# Reshaping a nanobody's interface with a dioxygenase ferredoxin

An aspartate on a short helix lies at the heart of this binding site, its negative charge flanked by two strands and a loop bearing proline, leucine and histidine. The target is the ferredoxin subunit of the bifunctional 3-phenylpropionate/cinnamic acid dioxygenase from Micromonospora sp. KC606, and the binder is a 122-residue nanobody.

Target sequence: MIRVCPVSALSPGESLRVDAEPPIAVFHTEDGEILAIDDTCTHQDASLADGWLEGCEVECPLHGSRFNLRTGRVDAPPAKKPVRTHDVVIEDDHIYVELSDEEPNLPPGVTLGSRS

Starting nanobody: QVQLVESGGGLVQAGGSLRLSCAASGSISSLITVGWYRQAPGKQRELVAVISNGGGTYYADSVEGRSTISSDNAKNTVYLQLSSLKPEDTAVYYCNAWGRDPDRPFRKERYWGQGTQVTVSS

Modelled complex:
């Protein structure tokens, strides 16, 4: 499990990128859910933690692809492939993430270990 | 806070060109993207073009091939060059910035300019 941050450090409406391989994004929705997905947009190399969080969707900041935070599915183009979702565990007021064992969907030109 | 000031709008004949400018000031080092939206009367605001802090660009289908977005970091200004203008390009054009709050970087904010009118006569 990856230790992320205290729950109090990530307020509703906020998001952060966690350095993993590949990086992950953690969101605290206005409805009070804490959700984790792959950070790299599947259309092009852009950070979803930097995206527009609305409801349980995040919009990629570059091309406006929208991803469902609960399922990782693409809800709006141009992205076509989903992002992985990861399990979030809250323990002792801290956020932890258990990474999916599935293969990530990376955009063209991005490989594991290429982001530093 | 970030302030955005648009300029360069006006009246132009169909087939003509305009360059719109968006000057940014304030806490601009935390910006992620700067882009242009437009709104014609009775229509929803729509994305036109966006440029990221990494230089990546995106264009809506309606303007692809007739527009270029670029930045001049020395002037903190983003430009939208529009060419081959059509009457359906008539709209108010808004600059938009998306960025991290410098004091709360996990918080993201969206900023809008006042808009600049583009009118394309036939």
């Amino acid at each position: 499990m990856i230790r992320v941050c205290p729950v109090s450090a990530l307020s509703p409406g906020e998001s952060l990128r966690v350095d993993a391989e590949p990086p992950i994004a953690v969101f605290h929705t206005e409805d009070g859910e804490i959700l984790a997905i792959d950070d790299t947009c599947t259309h092009q190399d852009a950070s979803l933690a930097d995206g527009w969080l609305e409801g349980c969707e995040v919009e990629c900041p570059l091309h406006g692809s929208r991803f469902n935070l609960r399922t990782g599915r693409v809800d709006a183009p141009p992205a076509k492939k989903p992002v992985r979702t990861h399990d979030v565990v809250i323990e002792d007021d801290h956020i932890y993430v258990e990474l999916s064992d599935e293969e990530p969907n990376l955009p063209p030109g991005v490989t594991l270990g290429s982001r530093s | 806070q970030v302030q955005l000031v648009e300029s360069g709008g006006g009246l132009v004949q169909a087939g003509g060109s305009l360059r719109l400018s968006c000057a940014a000031s304030g806490s601009i080092s935390s910006l992620i993207t700067v882009g242009w939206y437009r709104q014609a009367p009775g229509k929803q605001r729509e994305l036109v073009a966006v440029i990221s802090n990494g230089g990546g660009t995106y264009y809506a289908d309606s303007v692809e091939g007739r527009s270029t977005i670029s930045s001049d970091n020395a002037k903190n200004t983003v430009y939208l060059q529009l060419s081959s203008l059509k009457p359906e390009d008539t709209a108010v054009y808004y600059c938009n910035a998306w960025g991290r709050d410098p004091d709360r970087p996990f918080r993201k904010e969206r900023y809008w300019g006042q808009g600049t009118q583009v009118t394309v006569s036939s």

All structures and binding changes here are computed, with none measured in the lab. Mutations always refer to the nanobody, and numbering runs sequentially along each chain rather than following an antibody scheme.

## 1. Y58D and F106I

Computed for Y58D with F106I: weaker binding to the target. In the starting design, CDR2 Tyr58 rests against target His63, while CDR3 Phe106 covers target Leu10, Glu14 and Leu16. The variant has no reliable pose, so its contacts are unknown, but losing both rings plausibly leaves less surface buried.

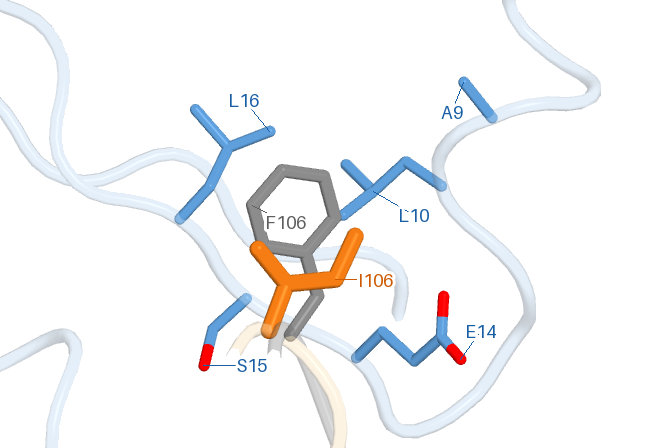
F106I beside target Leu10, Glu14 and Leu16, with the old side chain gray, the new one orange and target residues blue. Here and below, any dashes link polar atoms that lie close in one sampled model; the text follows the consensus of the predictions, so the two can differ.

## 2. G56N and R107Y

As a variant of the best design so far, G56N with R107Y is a weaker predicted binder. CDR2 Gly56 only grazes target Leu62, whereas CDR3 Arg107 forms a salt bridge with target Glu14. Neutral tyrosine cannot reproduce that charge pair, though the new binding mode is too uncertain to assign blame.

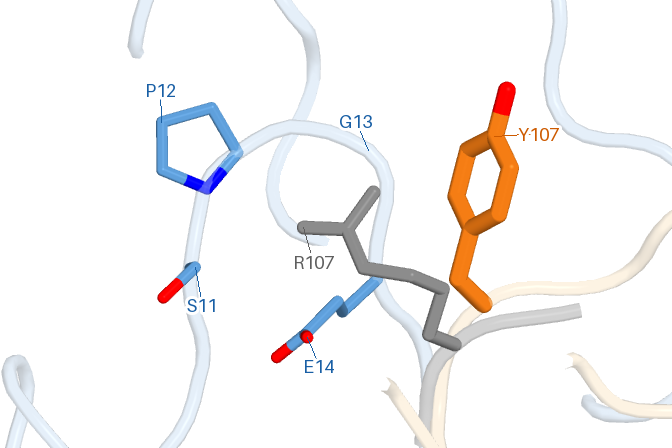
R107Y near target Pro12, Gly13 and Glu14.

## 3. T33L and K108F

T33L with K108F, compared with the best design so far, is predicted to reduce affinity sharply. CDR1 Thr33 touches target Pro61. CDR3 Lys108 lies against target Asp50 and hydrogen-bonds to target Ser15 and the backbone of Ala49. No dependable pose emerges, but phenylalanine has no side-chain donor to maintain that network.

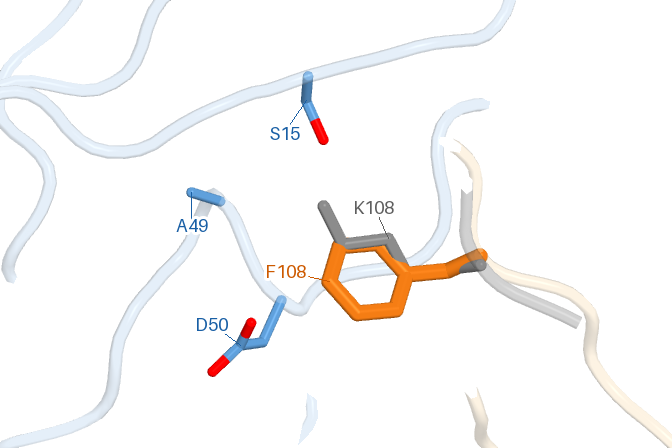
K108F among target Ser15, Ala49 and Asp50.

## 4. I32T and R100Q

Computed for I32T with R100Q: weaker binding. Both original residues meet target Asp50, CDR1 Ile32 through packing and CDR3 Arg100 through a salt bridge. Threonine is smaller and glutamine uncharged, so both contacts may suffer, although the variant cannot be placed with confidence.

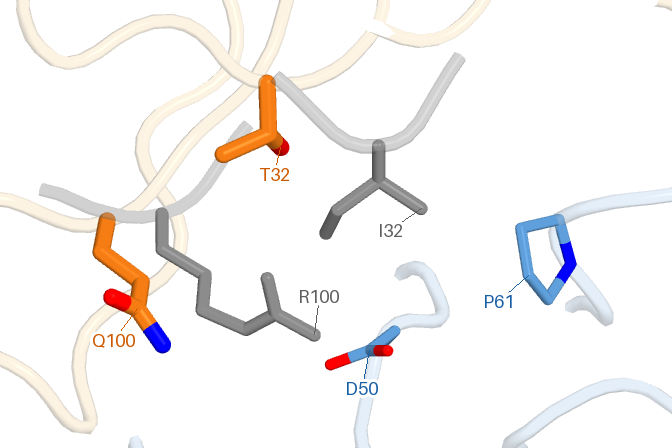
I32T and R100Q with target Asp50 and Pro61.

## 5. G56I and F106L

The variant carrying G56I and F106L is a stronger predicted binder and becomes the best design so far. Ile56 brushes target Asp45 and Leu62. Leu106 gives up target Leu10 but retains packing on Glu14 and Leu16, along with the backbone hydrogen bond to Ser15. Nanobody Arg107 shifts from target Glu14 toward Pro12 and Glu30. The contacts do not readily explain the gain, though a ring at position 106 appears dispensable.

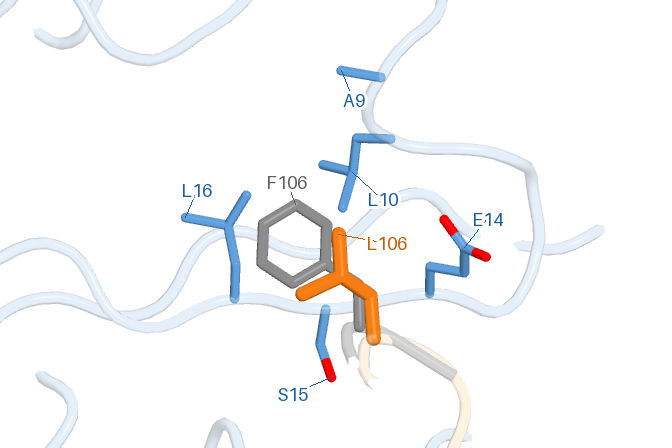
F106L beside target Leu10, Glu14, Ser15 and Leu16.

## 6. T33Q and I56W

T33Q with I56W is predicted to reduce affinity relative to the new best design. Gln33 trades packing on target Pro61 for a hydrogen bond to its backbone, and Trp56 settles against target Leu62. Meanwhile, nanobody Leu47, Val50 and Tyr58 lose contacts with target His63, Leu62 and His43, respectively. The larger side chains may gain their contacts at their neighbors' expense.

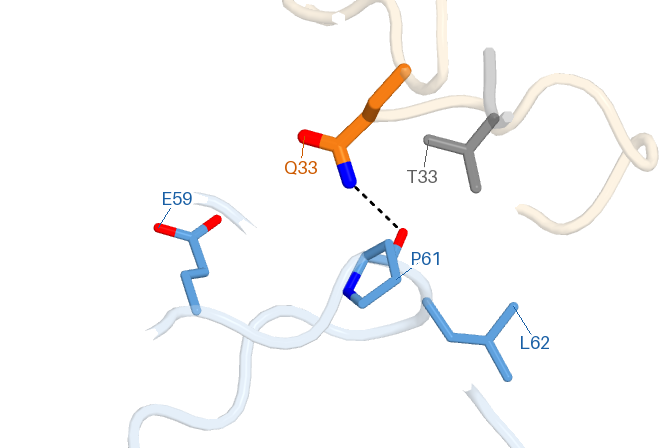
T33Q near target Glu59, Pro61 and Leu62.

## 7. Y58M, R100Y, R104Q and L106Y

Computed for Y58M, R100Y, R104Q and L106Y together: weaker binding. These replace a ring against target His43 and His63, the salt bridge to Asp50, a CDR3 arginine skimming Glu14, and the leucine on Leu16. With no trustworthy pose, the four effects cannot be separated.

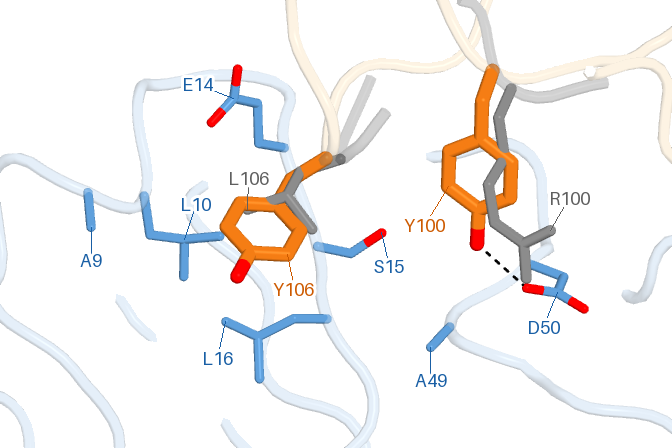
L106Y and R100Y with target Glu14, Leu16 and Asp50.

## 8. L106I and R107I

As a variant of the best design so far, L106I with R107I is a much weaker predicted binder, with an unresolved pose. Isoleucine at 107 cannot supply arginine's hydrogen bond to the target Pro12 backbone or its salt bridge to Glu30. At 106, branching close to the backbone might disturb the pairing with target Ser15.

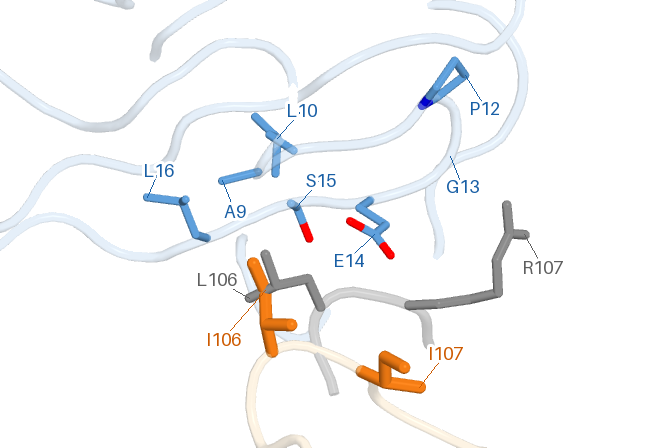
L106I and R107I along target Pro12, Glu14, Ser15 and Leu16.

## 9. I32R and Y58V

I32R with Y58V, compared with the best design so far, is predicted to lower affinity. Arg32 replaces packing on target Asp50 with a salt bridge, and framework Tyr37 gains a hydrogen bond to target Glu59. Val58 touches target Leu62 and His63 but misses His43. The added polar contacts may not repay the lost packing.

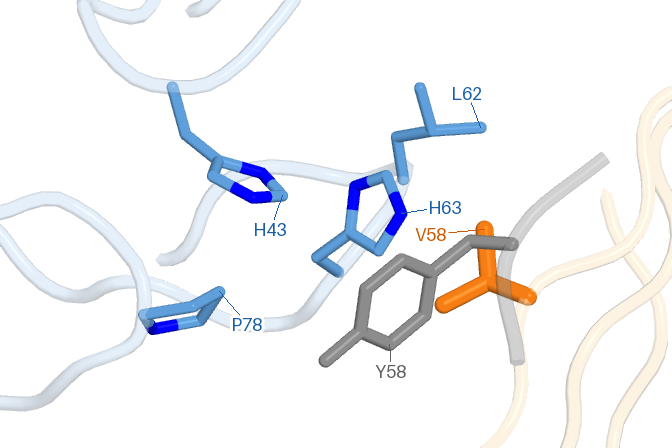
Y58V among target His43, Leu62 and His63.

## 10. V50W and L106N

Computed for V50W with L106N: weaker binding. Asn106 keeps leucine's contacts, reaches target Leu10 and hydrogen-bonds to the Ala9 backbone. In CDR2, however, Trp50 loses valine's hold on target Leu62, and nanobody Thr33, Leu47 and Tyr58 also shed contacts. Tryptophan may be too bulky for this side of the interface.

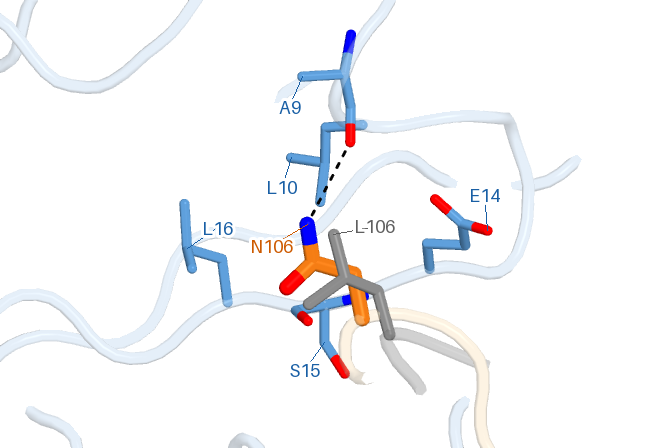
L106N beside target Ala9, Leu10, Ser15 and Leu16.

## 11. Y58A and R107Y

The variant with Y58A and R107Y is a weaker predicted binder than the best design so far. Ala58 touches target Leu62 and His63 but no longer His43. Tyr107 lies on target Gly13, abandoning the bonds to Pro12 and Glu30. Both positions remain in contact, but probably through less favorable interactions.

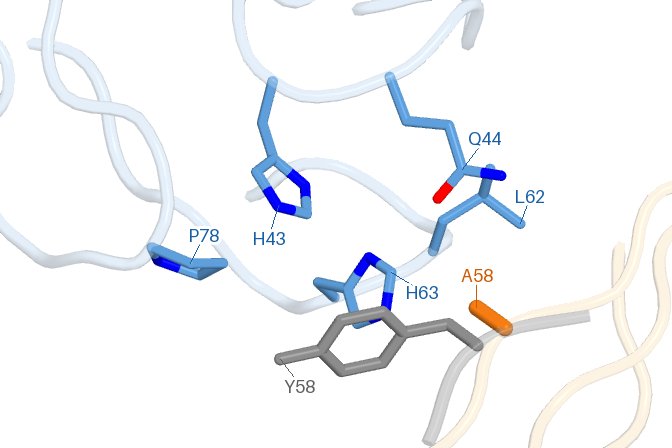
Y58A near target His43, Leu62 and His63.

## 12. Y58R and R104I

Y58R with R104I, compared with the best design so far, is predicted to cut affinity substantially. A flexible, charged chain replaces the ring against the target histidines, while isoleucine removes a positive charge near target Glu14. Either could hurt, and the pose is too uncertain to tell.

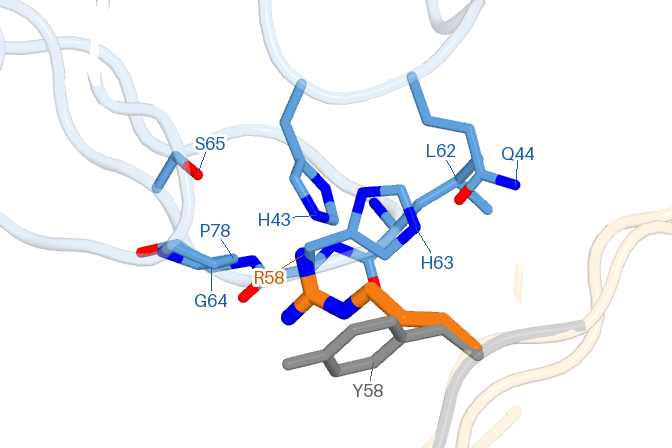
Y58R, laid onto the earlier design's pose, near target His43, Leu62 and His63.

## 13. R100D and R107T

Computed for R100D with R107T: much weaker binding. The salt bridges to target Asp50 and Glu30 both lose their arginines. No convincing complex is modelled, but in the old arrangement nanobody Asp100 would face another negative charge, making repulsion a likely contributor.

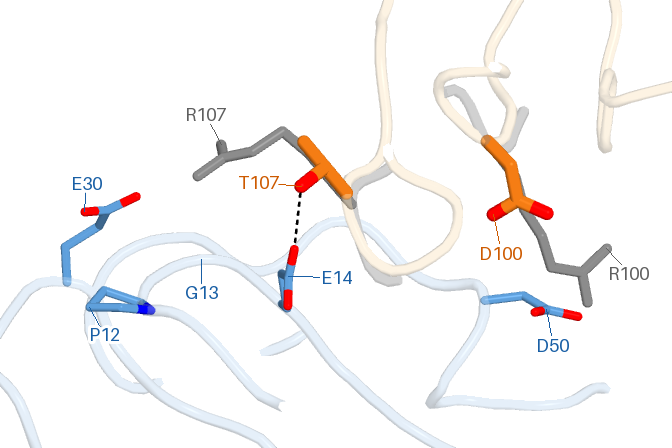
R107T and R100D with target Pro12, Glu30 and Asp50.

## 14. T33R and N53S

As a variant of the best design so far, T33R with N53S is a stronger predicted binder, and both mutations are carried forward. Arg33 keeps the packing on target Pro61 and adds a hydrogen bond to its backbone, a combination Gln33 did not achieve. Nanobody Trp98 gains target Cys60, while Tyr58 loses His43. CDR2 position 53 makes no persistent contact either way, so Arg33 is the likelier, though unproven, contributor.

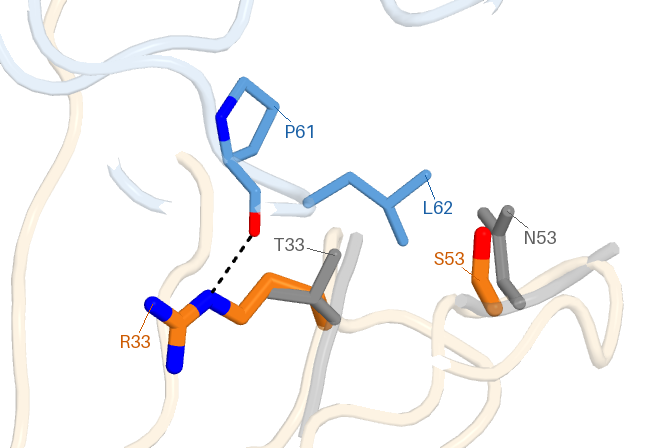
T33R and N53S with target Pro61 and Leu62.

## 15. R33T, Y58W, W98L and D101N

R33T, Y58W, W98L and D101N together are predicted to enhance affinity, and this variant takes over as the best design so far. Restored Thr33 still packs on target Pro61, so the arginine's hydrogen bond is not essential. Trp58 keeps a ring against target His63. In CDR3, Leu98 retains target Gly51, Trp52 and Pro61 but releases Glu59 and Cys60, perhaps making room for the hydrogen bond that nanobody Tyr37 now forms with Glu59. Asn101 makes no lasting contact but removes a negative charge near an acidic site. No single mutation can claim the gain.

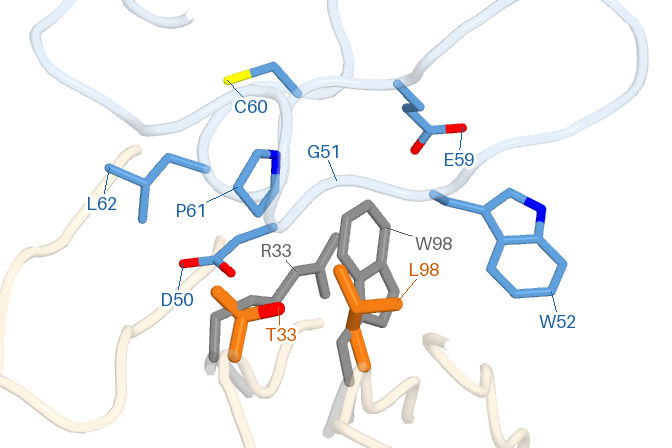
W98L and R33T with target Gly51, Trp52, Glu59 and Pro61.

## 16. I32L and V50G

Computed for I32L with V50G: weaker binding. Leu32 still packs on target Asp50, but Gly50 has no side chain to reach target Leu62. Although nanobody Trp58 picks up Leu62, Thr33 loses target Pro61 and Tyr37 loses Glu59. Given the earlier tryptophan result, position 50 seems to suit a modest hydrophobic side chain.

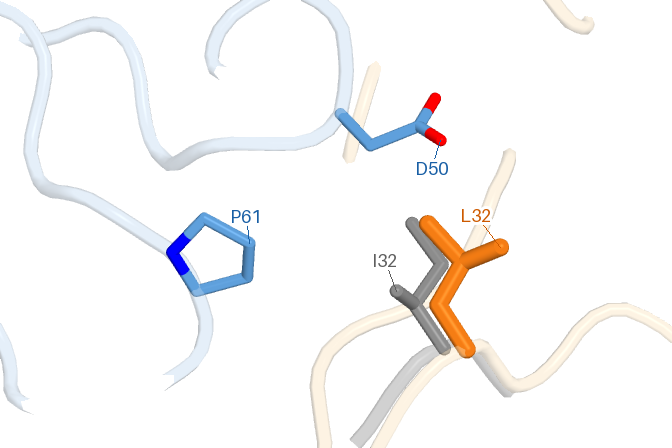
I32L beside target Asp50 and Pro61.

## 17. R100H and K108H

The variant with R100H and K108H is a far weaker predicted binder than the best design so far. His100 hardly reaches target Asp50, and the salt bridge disappears. His108 hydrogen-bonds to the backbones of target Ala49 and Gly51 but loses Ser15. Shorter and mostly neutral, histidine seems a poor substitute for these long, charged side chains.

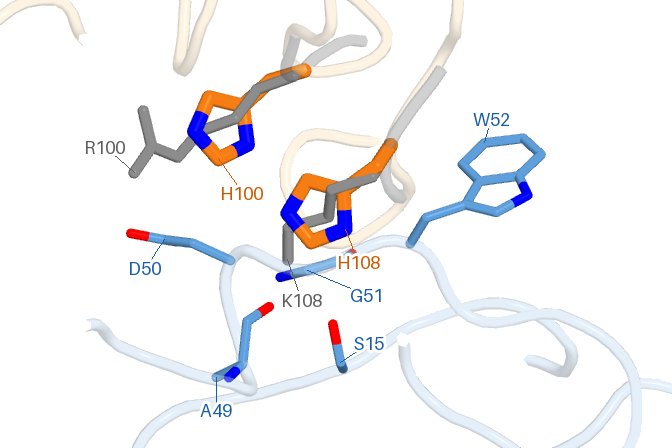
K108H and R100H with target Ser15, Ala49, Asp50 and Gly51.

## 18. I32K and W58M

I32K with W58M, compared with the best design so far, is predicted to reduce affinity greatly. Lys32 packs on target Asp50 and adds a salt bridge, Met58 still touches target His63, and nanobody Leu106 loses target Leu16. These contacts scarcely explain so large a drop, though methionine offers less flat surface than tryptophan.

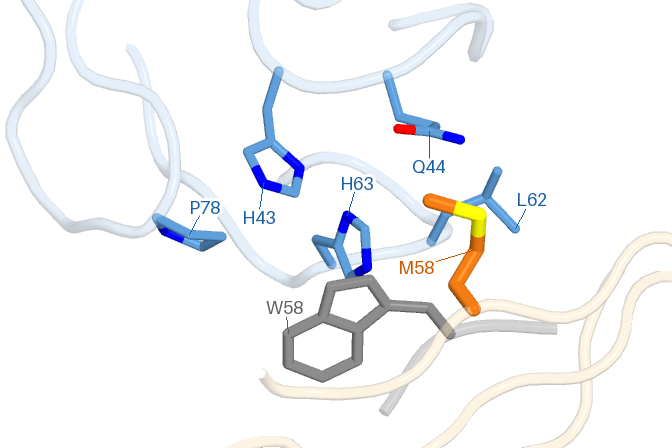
W58M near target His43, Leu62 and His63.

## 19. I32L and R100I

Computed for I32L with R100I: much weaker binding. Leu32 again packs on target Asp50, while Ile100 loses the salt bridge and finds no replacement. Nanobody Trp58 gains target His43, and Arg104 switches its hydrogen bond from target Ser11 to the Pro12 backbone. Since I32L fared less badly alongside V50G, losing Arg100 is probably the main cost.

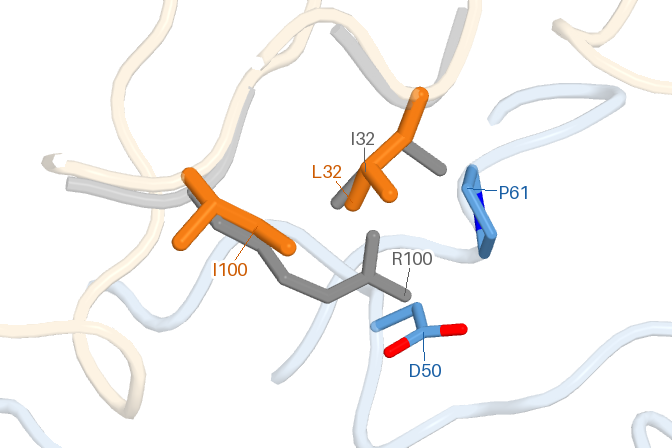
I32L and R100I with target Asp50 and Pro61.

## What this target wants from a binder

The best design overall is variant 15, with a confidently modelled interface and far stronger predicted binding than the start. It carries N53S, G56I, Y58W, W98L, D101N and F106L.

Final nanobody: QVQLVESGGGLVQAGGSLRLSCAASGSISSLITVGWYRQAPGKQRELVAVISSGGITWYADSVEGRSTISSDNAKNTVYLQLSSLKPEDTAVYYCNALGRNPDRPLRKERYWGQGTQVTVSS

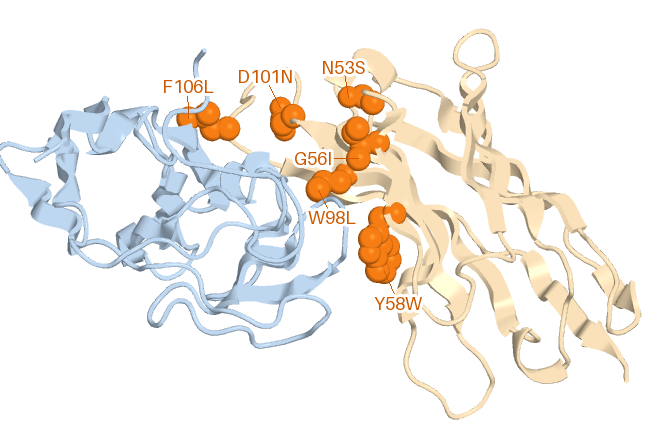
The final complex, with the target pale blue, the nanobody pale orange and side chains that differ from the start shown as orange spheres.

The predictions favor long, positively charged CDR3 side chains against this acidic surface. Arg100 pairs with target Asp50, Arg104 with Glu14 and Arg110 with Glu59, while Lys108 bonds to target Ser15 and Ala49. Framework Tyr37 adds a hydrogen bond to target Glu59.

They also favor well-fitted packing: Ile32 on target Asp50, Thr33 on Pro61, Leu47 and an aromatic residue at 58 on His63, Val50 on Leu62, and Leu98 on Trp52. Leucine at 106 covers target Leu16 while preserving the backbone bond to Ser15.

The predictions disfavor replacing Arg100 or Lys108, removing the ring at 58, adding positive charge at 32, or putting glycine or tryptophan at 50. Variants replacing Arg104 or Arg107 also fare worse, although Arg107 is not among the final contacts. Because every variant combines mutations, these preferences remain inferences rather than isolated effects.